Antibody Fv designs against the toxin RelE

The target is the bacterial addiction module toxin RelE, and the binder is an antibody Fv made of a VH and a VL domain.

Target sequence: MWVLERSPFLDGKLKRLNKNHPAETKAMLENLDKYLKALNEGANPINIQAGWIHHEPDGIKALDQKGTKGKPAQTRLYIFPAESSRQLHVITAGDKSSQRTDIQESRDYIKPLKERKHGKTV

Starting VH and VL sequences: VH: QVQLVQSGAEVKKPGSSVKVSCKASGGTFNNYAISWVRQAPGQGLEWMGRIIPGSGDTNYAQKFQGRVTITADKSTSTAYMELSSLRSEDTAVYYCARGGGGFLFFYSIFAYWGQGTLVTVSS VL: DIQMTQSPSSVSASVGDRVTITCRASQGMYTSLAWYQQTPGKAPKLLIYAASKLASGVPSRFSGSGSGTDFTLTISSLQPEDFATYYCQQFDWFGATFGPGTKVDIK

In silico complex, binder last:
């Protein structure tokens, strides 16, 4: 089954986001629960499609705030499904103003995971 | 199939320390926070703190800051809670608890509980 | 820290009754709530998370509702195994706060 992995900077980012956008953060984590359930039911990551999933470069996915009532801020939770290890990495989170930085941080985080051939990482 | 098995009951004198163990099985140990929750006789539940075993990261309730130390041994999949400077009001059942996947993974919500360890503090 | 209250502190009820327990948090907005059941001598059991979602294996007679600071747990038709103490719990990223509990006793 798939195992969740947390990046070293995730919890700080999520705590800050939750303080400012608590309803949106709740919705994103409920969407993560749905995503993980689909993986554990045997879906390939490519086959998991929904309006709250955004595809970013290098196989990164961003789960958004859909499920929040009213006029929610645009927030995203950045994840990477590492198929070979069956690890779902939860990398970082942010709002609309930080998306470019969050995407780059996520790409930097996963670079060693995608290039690793002998368990050694730079 | 996640199981949390705790060490046995203890009787302690005031001013001493107690260290309770919690062995986890049936899942990945490193990524899931292990919390400690106590319950004095006839009283409610009280969260004490937690550790993320993979990183060693800890967080303690303000009431216990300075008296509680939570550690983890990744090689044995065992978390420990040590409470020092024991007083009679520390007499309680001490539980370890763990979250689940998805939503439960990030919040302090406890899907799995140990059987509890009675710690009695008496002169 | 967040303070939690529960009402009532206890209730006497009969099998088949509808029981409603309320929980109030001192702060809202980002707070999510869980409900636990505890029978004497046993560890708590998670019933409801995210205010309204049933945990695995929990009977459908249990339901949760509410948002912000005011939350309820409802048992639609009380069964003999439901006589227990019920705790609400506010949670955040790194900590948790439990309510004082509501005891549901047989009438």
């Amino acid at each position: 089954m798939w195992v969740l992995e947390r990046s070293p900077f995730l919890d700080g980012k999520l705590k800050r986001l939750n303080k400012n956008h608590p309803a949106e953060t709740k919705a994103m984590l409920e969407n993560l629960d749905k995503y993980l359930k689909a993986l554990n039911e045997g879906a390939n990551p490519i086959n998991i499609q929904a309006g709250w999933i955004h595809h970013e470069p290098d196989g990164i996915k961003a789960l958004d705030q859909k499920g929040t009532k009213g006029k929610p801020a645009q927030t995203r939770l950045y994840i990477f499904p590492a198929e070979s290890s069956r690890q779902l990495h939860v990398i970082t989170a942010g709002d609309k103003s930080s998306q470019r930085t969050d995407i780059q941080e996520s790409r930097d985080y996963i670079k060693p995971l995608k290039e690793r051939k002998h368990g050694k990482t730079v | 199939q996640v199981q949390l098995v705790q060490s046995g009951a203890e009787v302690k004198k005031p001013g001493s320390s107690v260290k309770v163990s919690c062995k986890a099985s049936g899942g990945t140990f490193n990524n899931y926070a292990i919390s400690w929750v106590r319950q004095a006789p006839g009283q409610g539940l009280e969260w004490m703190g937690r550790i993320i075993p993979g990183s060693g990261d800890t967080n303690y309730a303000q009431k216990f800051q300075g008296r509680v130390t939570i550690t983890a041994d990744k090689s044995t999949s065992t978390a420990y809670m040590e409470l020092s400077s024991l007083r009679s009001e520390d007499t309680a059942v001490y539980y370890c608890a763990r979250g689940g996947g998805g939503f439960l993974f990030f919040y302090s919500i406890f899907a799995y509980w140990g059987q509890g360890t009675l710690v009695t503090v008496s002169s | 820290d967040i303070q939690m209250t529960q009402s009532p502190s206890s209730v006497s009820a009969s099998v088949g009754d509808r029981v409603t327990i309320t929980c109030r948090a001192s702060q809202g907005m980002y707070t999510s709530l869980a409900w636990y059941q505890q029978t004497p001598g046993k560890a708590p059991k998670l019933l409801i998370y995210a205010a309204s979602k049933l945990a695995s294996g929990v009977p459908s007679r249990f339901s949760g509702s509410g948002s912000g600071t005011d939350f309820t747990l409802t048992i639609s038709s009380l069964q003999p195994e439901d006589f227990a103490t019920y705790y609400c719990q506010q949670f955040d990223w790194f900590g948790a706060t439990f309510g004082p509990g509501t005891k549901v006793d047989i009438k």

Everything below, structures and outcomes alike, is computed from a model's view of the interface, not measured. Residues are counted sequentially along each chain.

The first mutant carries VH p.Tyr107Phe, in CDR-H3, and VL p.Tyr49Gln, in the framework. Tyr107 hydrogen-bonds to the target's Asn18 and lies against its Leu29; Tyr49 only grazes Asp33. The pair is predicted to leave the hold of the binder on RelE as it was, and the starting design remains the incumbent. Phe107 keeps Leu29 but, lacking a hydroxyl, gives up the bond to Asn18, while Gln49 finds no lasting contact. The pose shifts, and VL Tyr30 and Phe94 pick up Lys26 and Leu14, which may make up the difference.

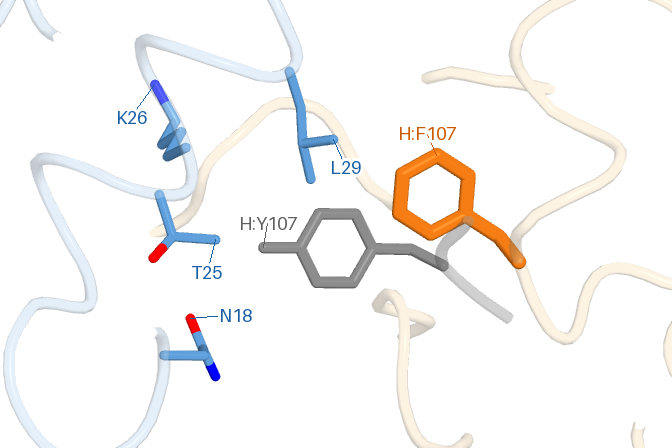
VH p.Tyr107Phe in close-up, with the old side chain gray, the new one orange, and target residues Asn18, Thr25, Lys26 and Leu29 blue. Here and below, any dashes link polar atoms that lie close in one sampled model; some don't hold up in repeat predictions, and the text doesn't count them.

Next come VH p.Asn31His in CDR-H1 and, in CDR-L1, VL p.Tyr30Phe and p.Ser32Ala. The side chain of Asn31 hydrogen-bonds to Glu5 and to the backbone of Leu4, and its own backbone bonds to Arg6. Tyr30 rests on Pro22; Ser32 touches nothing steadily. This mutant should bind the target less tightly than the incumbent, by prediction, so it is dropped. The model cannot place any of the three new residues reliably, so the contacts do not say which swap does the harm.

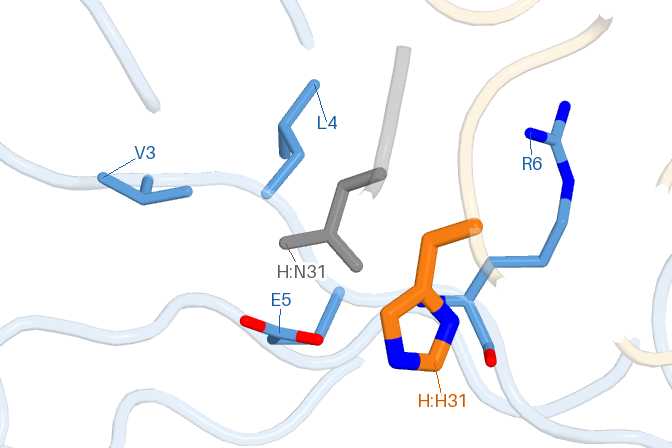
VH p.Asn31His in close-up, with target residues Val3, Leu4, Glu5 and Arg6.

Asn31 changes again in VH p.Asn31Leu, this time with VH p.Gly101Val in CDR-H3. The asparagine has the same polar contacts as before, and Gly101 skims Leu4, Asp33 and Leu36. The predicted outcome is a large loss of binding to the target, and the incumbent stands. Neither new side chain is placed with confidence. Leucine cannot hydrogen-bond through its side chain, which probably hurts beside Glu5, though the added bulk of Val101 may contribute.

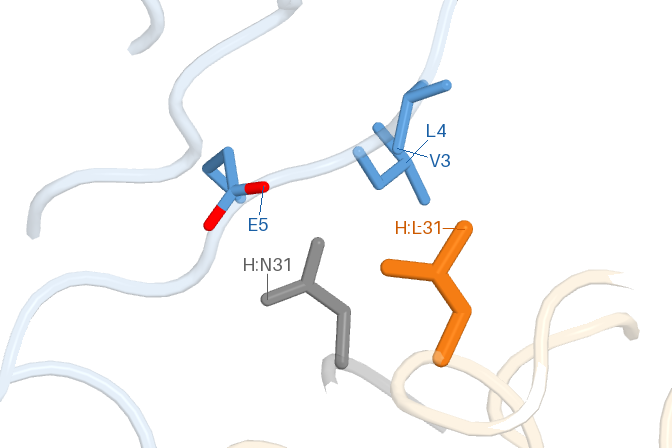
VH p.Asn31Leu in close-up, with target residues Val3, Leu4 and Glu5.

Gly101 also changes in the next mutant, which combines VH p.Gly101Pro with VL p.Ser32Arg and p.Trp93His. Trp93, in CDR-L3, hydrogen-bonds to Asp11 and lies against Asp11, Leu14 and Leu29. With these swaps the binder likely ranks alongside the incumbent, which is kept. His93 holds only Leu14, and Pro101 has no steady partner. Arg32 forms a salt bridge with Glu30, though it also sits near the like charge of Lys26. In the shifted pose VH Tyr107 bonds to Asp33 and to the backbone of Leu29; these gains plausibly offset what the smaller histidine gives up.

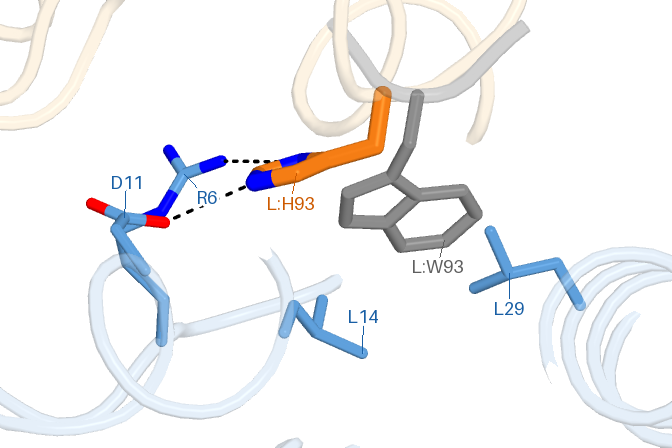
VL p.Trp93His in close-up, the old binder laid onto the new pose, with target residues Arg6, Asp11, Leu14 and Leu29.

Now VH p.Phe106Glu and p.Tyr107Lys, both in CDR-H3, are joined by VL p.Tyr30Arg. Phe106 is surrounded by Arg6, Leu10, Leu14, Leu29, Leu32 and Val90; Tyr107 has Asn18 and Leu29, and Tyr30 has Pro22. Binding to the target is predicted to get much worse, and the mutant is set aside. None of the new side chains is placed confidently. A charged glutamate is a poor match for so many leucines, the likeliest reason, although the other two swaps also bring in charge.

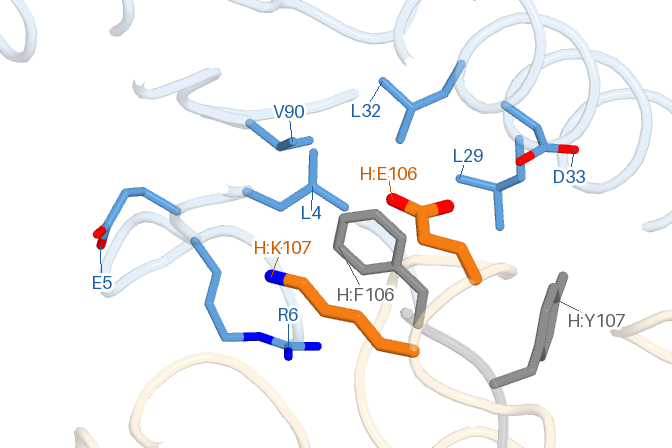
VH p.Phe106Glu and p.Tyr107Lys in close-up, the mutant laid onto the earlier design's pose, with target residues Leu4, Glu5, Arg6, Leu29, Leu32, Asp33 and Val90.

Another mutant has VH p.Ala33Tyr in CDR-H1, VH p.Asn59Asp in CDR-H2 and VL p.Phe94Ile in CDR-L3. Ala33 and Asn59 have no steady contact with the target, while Phe94 lies against Lys15. After these swaps the binder is expected to show a gain in affinity over the incumbent, and all three are carried forward. Asp59 forms a salt bridge with Lys15, a natural pairing of opposite charges and a likely contributor. Tyr33 just reaches Arg6 and Asp11, and Ile94 touches nothing steadily.

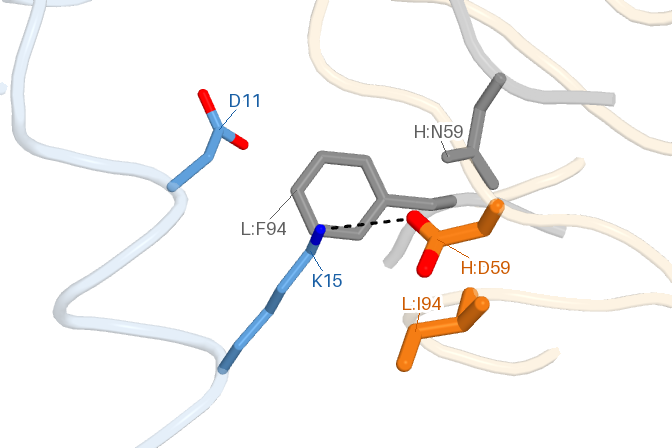
VL p.Phe94Ile and VH p.Asn59Asp in close-up, with target residues Asp11 and Lys15.

From this new incumbent, VH p.Asp57Glu in CDR-H2 is combined with VH p.Phe103Asn in CDR-H3 and VL p.Ile94Phe, which restores the original residue. Asp57 is salt-bridged to Lys15; Phe103 rests on Glu30 and its backbone bonds to Asp33. The trio is predicted to leave the hold on the target looser than the incumbent's, and is not kept. Phe94 regains Lys15 and adds Asn18, yet Glu57 loses the salt bridge and only skims Asp11 and Gly12. Asn103 lies against Asp33, where a small polar residue probably offers less than phenylalanine.

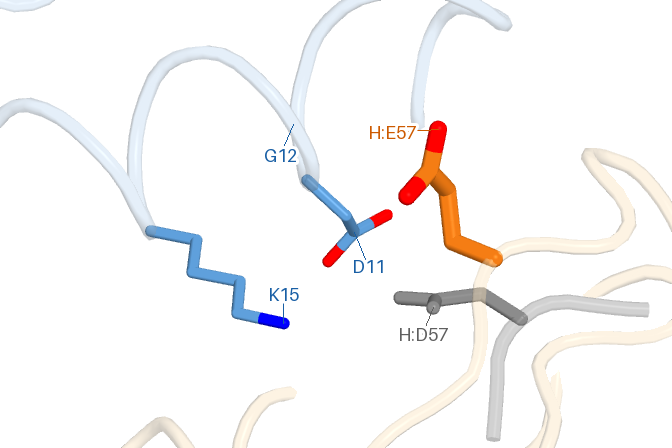
VH p.Asp57Glu in close-up, with target residues Asp11, Gly12 and Lys15.

Two large aromatics are replaced next, by VH p.Phe105Leu in CDR-H3 and VL p.Trp93Leu. Phe105 lies against Leu4 and Arg6, and Trp93 against Leu14, Asn18 and Leu29. This mutant should bind the target far more tightly than the incumbent, on the model's reckoning, and it takes over. Both leucines keep their predecessors' neighbours, and the backbone of Leu105 adds a hydrogen bond to Arg6. Asn31 loses its bond to Glu5, so the contacts do not really explain a gain this large.

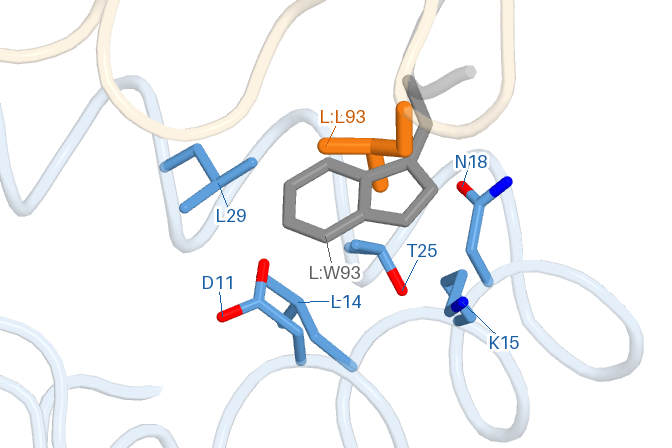
VL p.Trp93Leu in close-up, with target residues Asp11, Leu14, Lys15, Asn18, Thr25 and Leu29.

VH p.Asn31Arg, VH p.Tyr107Asn and VL p.Tyr30Thr follow. Asn31 now bonds through its side chain to the backbones of Leu4 and Arg6, and through its own backbone to Arg6. Tyr107 rests on Leu29, and Tyr30 on Pro22, Ala23 and Lys26. The predicted outcome is a large loss of binding to the target, so the incumbent holds. Arg31 gains a salt bridge with Glu5 but loses the side-chain bonds. Asn107 touches nothing steadily and Thr30 only brushes Lys26; losing two aromatic surfaces at once probably outweighs the new bridge.

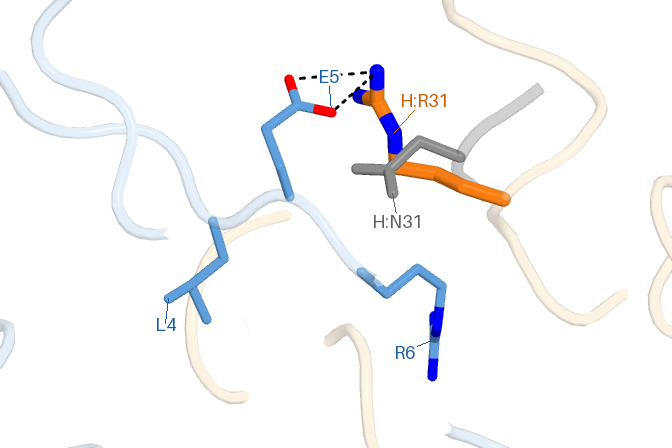
VH p.Asn31Arg in close-up, with target residues Leu4, Glu5 and Arg6.

VH p.Tyr33Ala and VL p.Leu93Trp return two positions to their original residues. Tyr33 lightly meets Arg6 and Asp11; Leu93 lies against Leu14, Asn18 and Leu29. With both swaps the binder likely ranks below the incumbent, which is retained. Trp93 gains Lys15 and a hydrogen bond to Asn18 but leaves Leu29, while the small Ala33 no longer reaches Asp11. The contacts alone do not settle which change matters more.

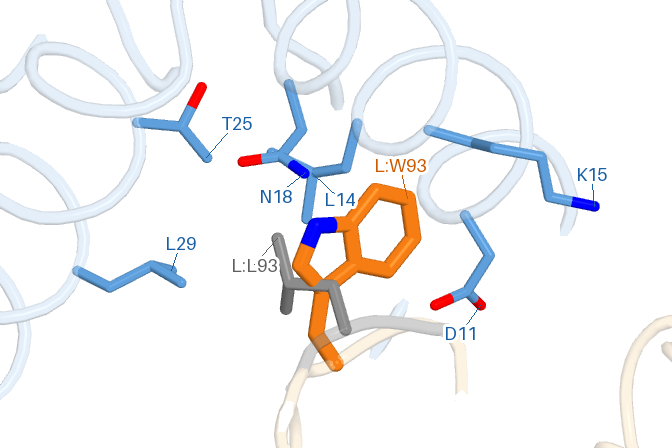
VL p.Leu93Trp in close-up, with target residues Asp11, Leu14, Lys15, Asn18, Thr25 and Leu29.

Three VH swaps come together in p.Ile52Met, in CDR-H2, and p.Phe106Leu and p.Tyr107Arg, in CDR-H3. Ile52 sits against Arg6 and Asp11, Tyr107 against Leu29, and Phe106 against Leu4, Leu10, Leu14, Leu29, Leu32 and Val90. Binding to the target is predicted to get worse, and the mutant goes no further. Arg107 forms a salt bridge with Asp33, but Leu106 retains only Leu10 and Val90. The smaller side chain probably fills this greasy site less well.

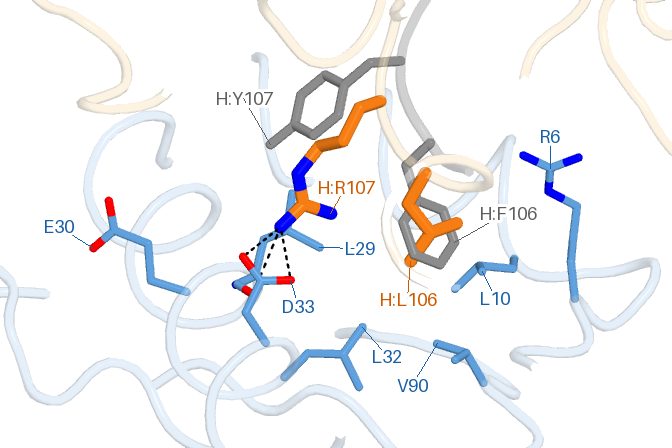
VH p.Phe106Leu and p.Tyr107Arg in close-up, with target residues Arg6, Leu10, Leu29, Glu30, Leu32, Asp33 and Val90.

VH p.Leu105Phe now appears beside VH p.Phe106Gly. Leu105 holds Leu4 and Arg6, with its backbone bonded to Arg6, and Phe106 still has its six apolar neighbours. After these swaps the binder is predicted to show a large loss in affinity relative to the incumbent, which stays in place. The pose shifts, and neither new residue makes steady contact. Glycine has no side chain to offer those neighbours, which is the likeliest cause.

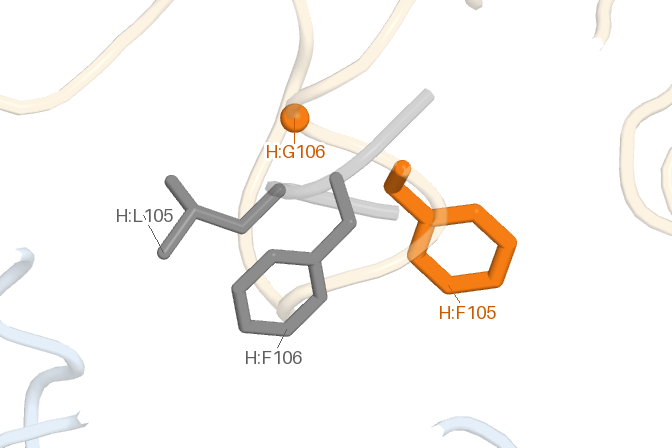
VH p.Phe106Gly and p.Leu105Phe in close-up, the old binder laid onto the new pose, with no target residue close enough to be drawn.

VH p.Leu105Phe is tried again, with VH p.Asp57Tyr and VL p.Tyr30Phe. Asp57 holds its salt bridge to Lys15, Leu105 its contacts with Leu4 and Arg6, and Tyr30 lies against Pro22, Ala23 and Lys26. The three swaps are predicted to leave the hold of the binder on the target tighter than the incumbent's, and all are carried forward. Phe105 keeps its predecessor's contacts and adds Glu5. Tyr57 trades the salt bridge for contact with Asp11 and Gly12, and Phe30 keeps only Lys26. The broader aromatic surface on VH may account for the gain.

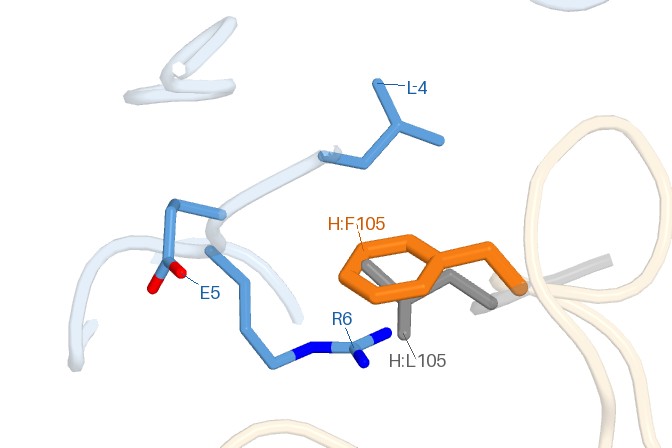
VH p.Leu105Phe in close-up, with target residues Leu4, Glu5 and Arg6.

The last mutant takes VH p.Asn31Gln and p.Tyr32Val in CDR-H1 and VH p.Phe106Tyr in CDR-H3. Asn31 has its bonds to Leu4 and Arg6 and lies against Glu5; Tyr32 only grazes Arg6; Phe106 sits among Leu14, Leu29, Leu32 and Val90. This mutant should bind the target much less tightly than the incumbent, according to the model, and is rejected. Gln31 keeps only the backbone bond to Arg6, Val32 touches nothing steadily, and Tyr106 is left with Leu29. A polar hydroxyl is probably unwelcome among those apolar residues.

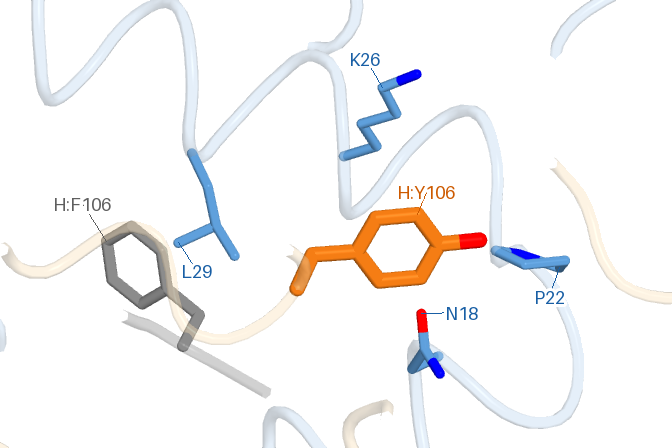
VH p.Phe106Tyr in close-up, the old binder laid onto the new pose, with target residues Asn18, Pro22, Lys26 and Leu29.

The best design is therefore the mutant that brought in VH Tyr57, with a large predicted gain over the start. It differs from the start by VH p.Ala33Tyr, p.Asp57Tyr and p.Asn59Asp, and VL p.Tyr30Phe, p.Trp93Leu and p.Phe94Ile; VH 105 is phenylalanine again.

Final VH and VL sequences: VH: QVQLVQSGAEVKKPGSSVKVSCKASGGTFNNYYISWVRQAPGQGLEWMGRIIPGSGYTDYAQKFQGRVTITADKSTSTAYMELSSLRSEDTAVYYCARGGGGFLFFYSIFAYWGQGTLVTVSS VL: DIQMTQSPSSVSASVGDRVTITCRASQGMFTSLAWYQQTPGKAPKLLIYAASKLASGVPSRFSGSGSGTDFTLTISSLQPEDFATYYCQQFDLIGATFGPGTKVDIK

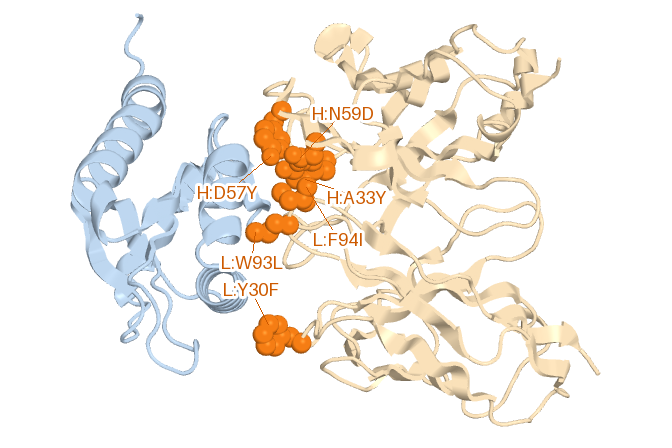
The whole final complex, with the target pale blue, the binder pale orange, and the side chains that differ from the start shown as orange spheres.

Every swap was tried in company, so what follows is what the predictions favor, not proof for any single residue. They favor a large, purely apolar aromatic at VH 106, facing Leu14, Leu29, Leu32 and Val90: glutamate, leucine, glycine and tyrosine there all came with losses. Beside it, VH 105 wants an apolar residue against Leu4 and Arg6, and both leucine and phenylalanine feature in improved designs. Asparagine suits VH 31, where its side chain bonds to the backbones of Leu4 and Arg6; histidine, leucine, arginine and glutamine all accompanied losses.

Around Asp11, Gly12 and Lys15, the predictions favor tyrosine at VH 33 and 57 and an acid at VH 59 to pair with Lys15. In the final model Tyr33 hydrogen-bonds to Asp11. On VL, leucine at 93, against Asn18 and Leu29, and isoleucine at 94, near Lys15, look better than the bulkier tryptophan and phenylalanine, though the contacts do not say why. Phenylalanine at VL 30 is acceptable over Lys26, while arginine and threonine appeared only in losing mutants.

The main things to avoid are charge or lost bulk at VH 106 and any replacement of Asn31 that gives up its side-chain bonds. VH 107 tolerates phenylalanine, but lysine, asparagine and arginine there all came with losses. A new salt bridge is no guarantee either: those formed by Arg31 and Arg107 did not rescue their mutants.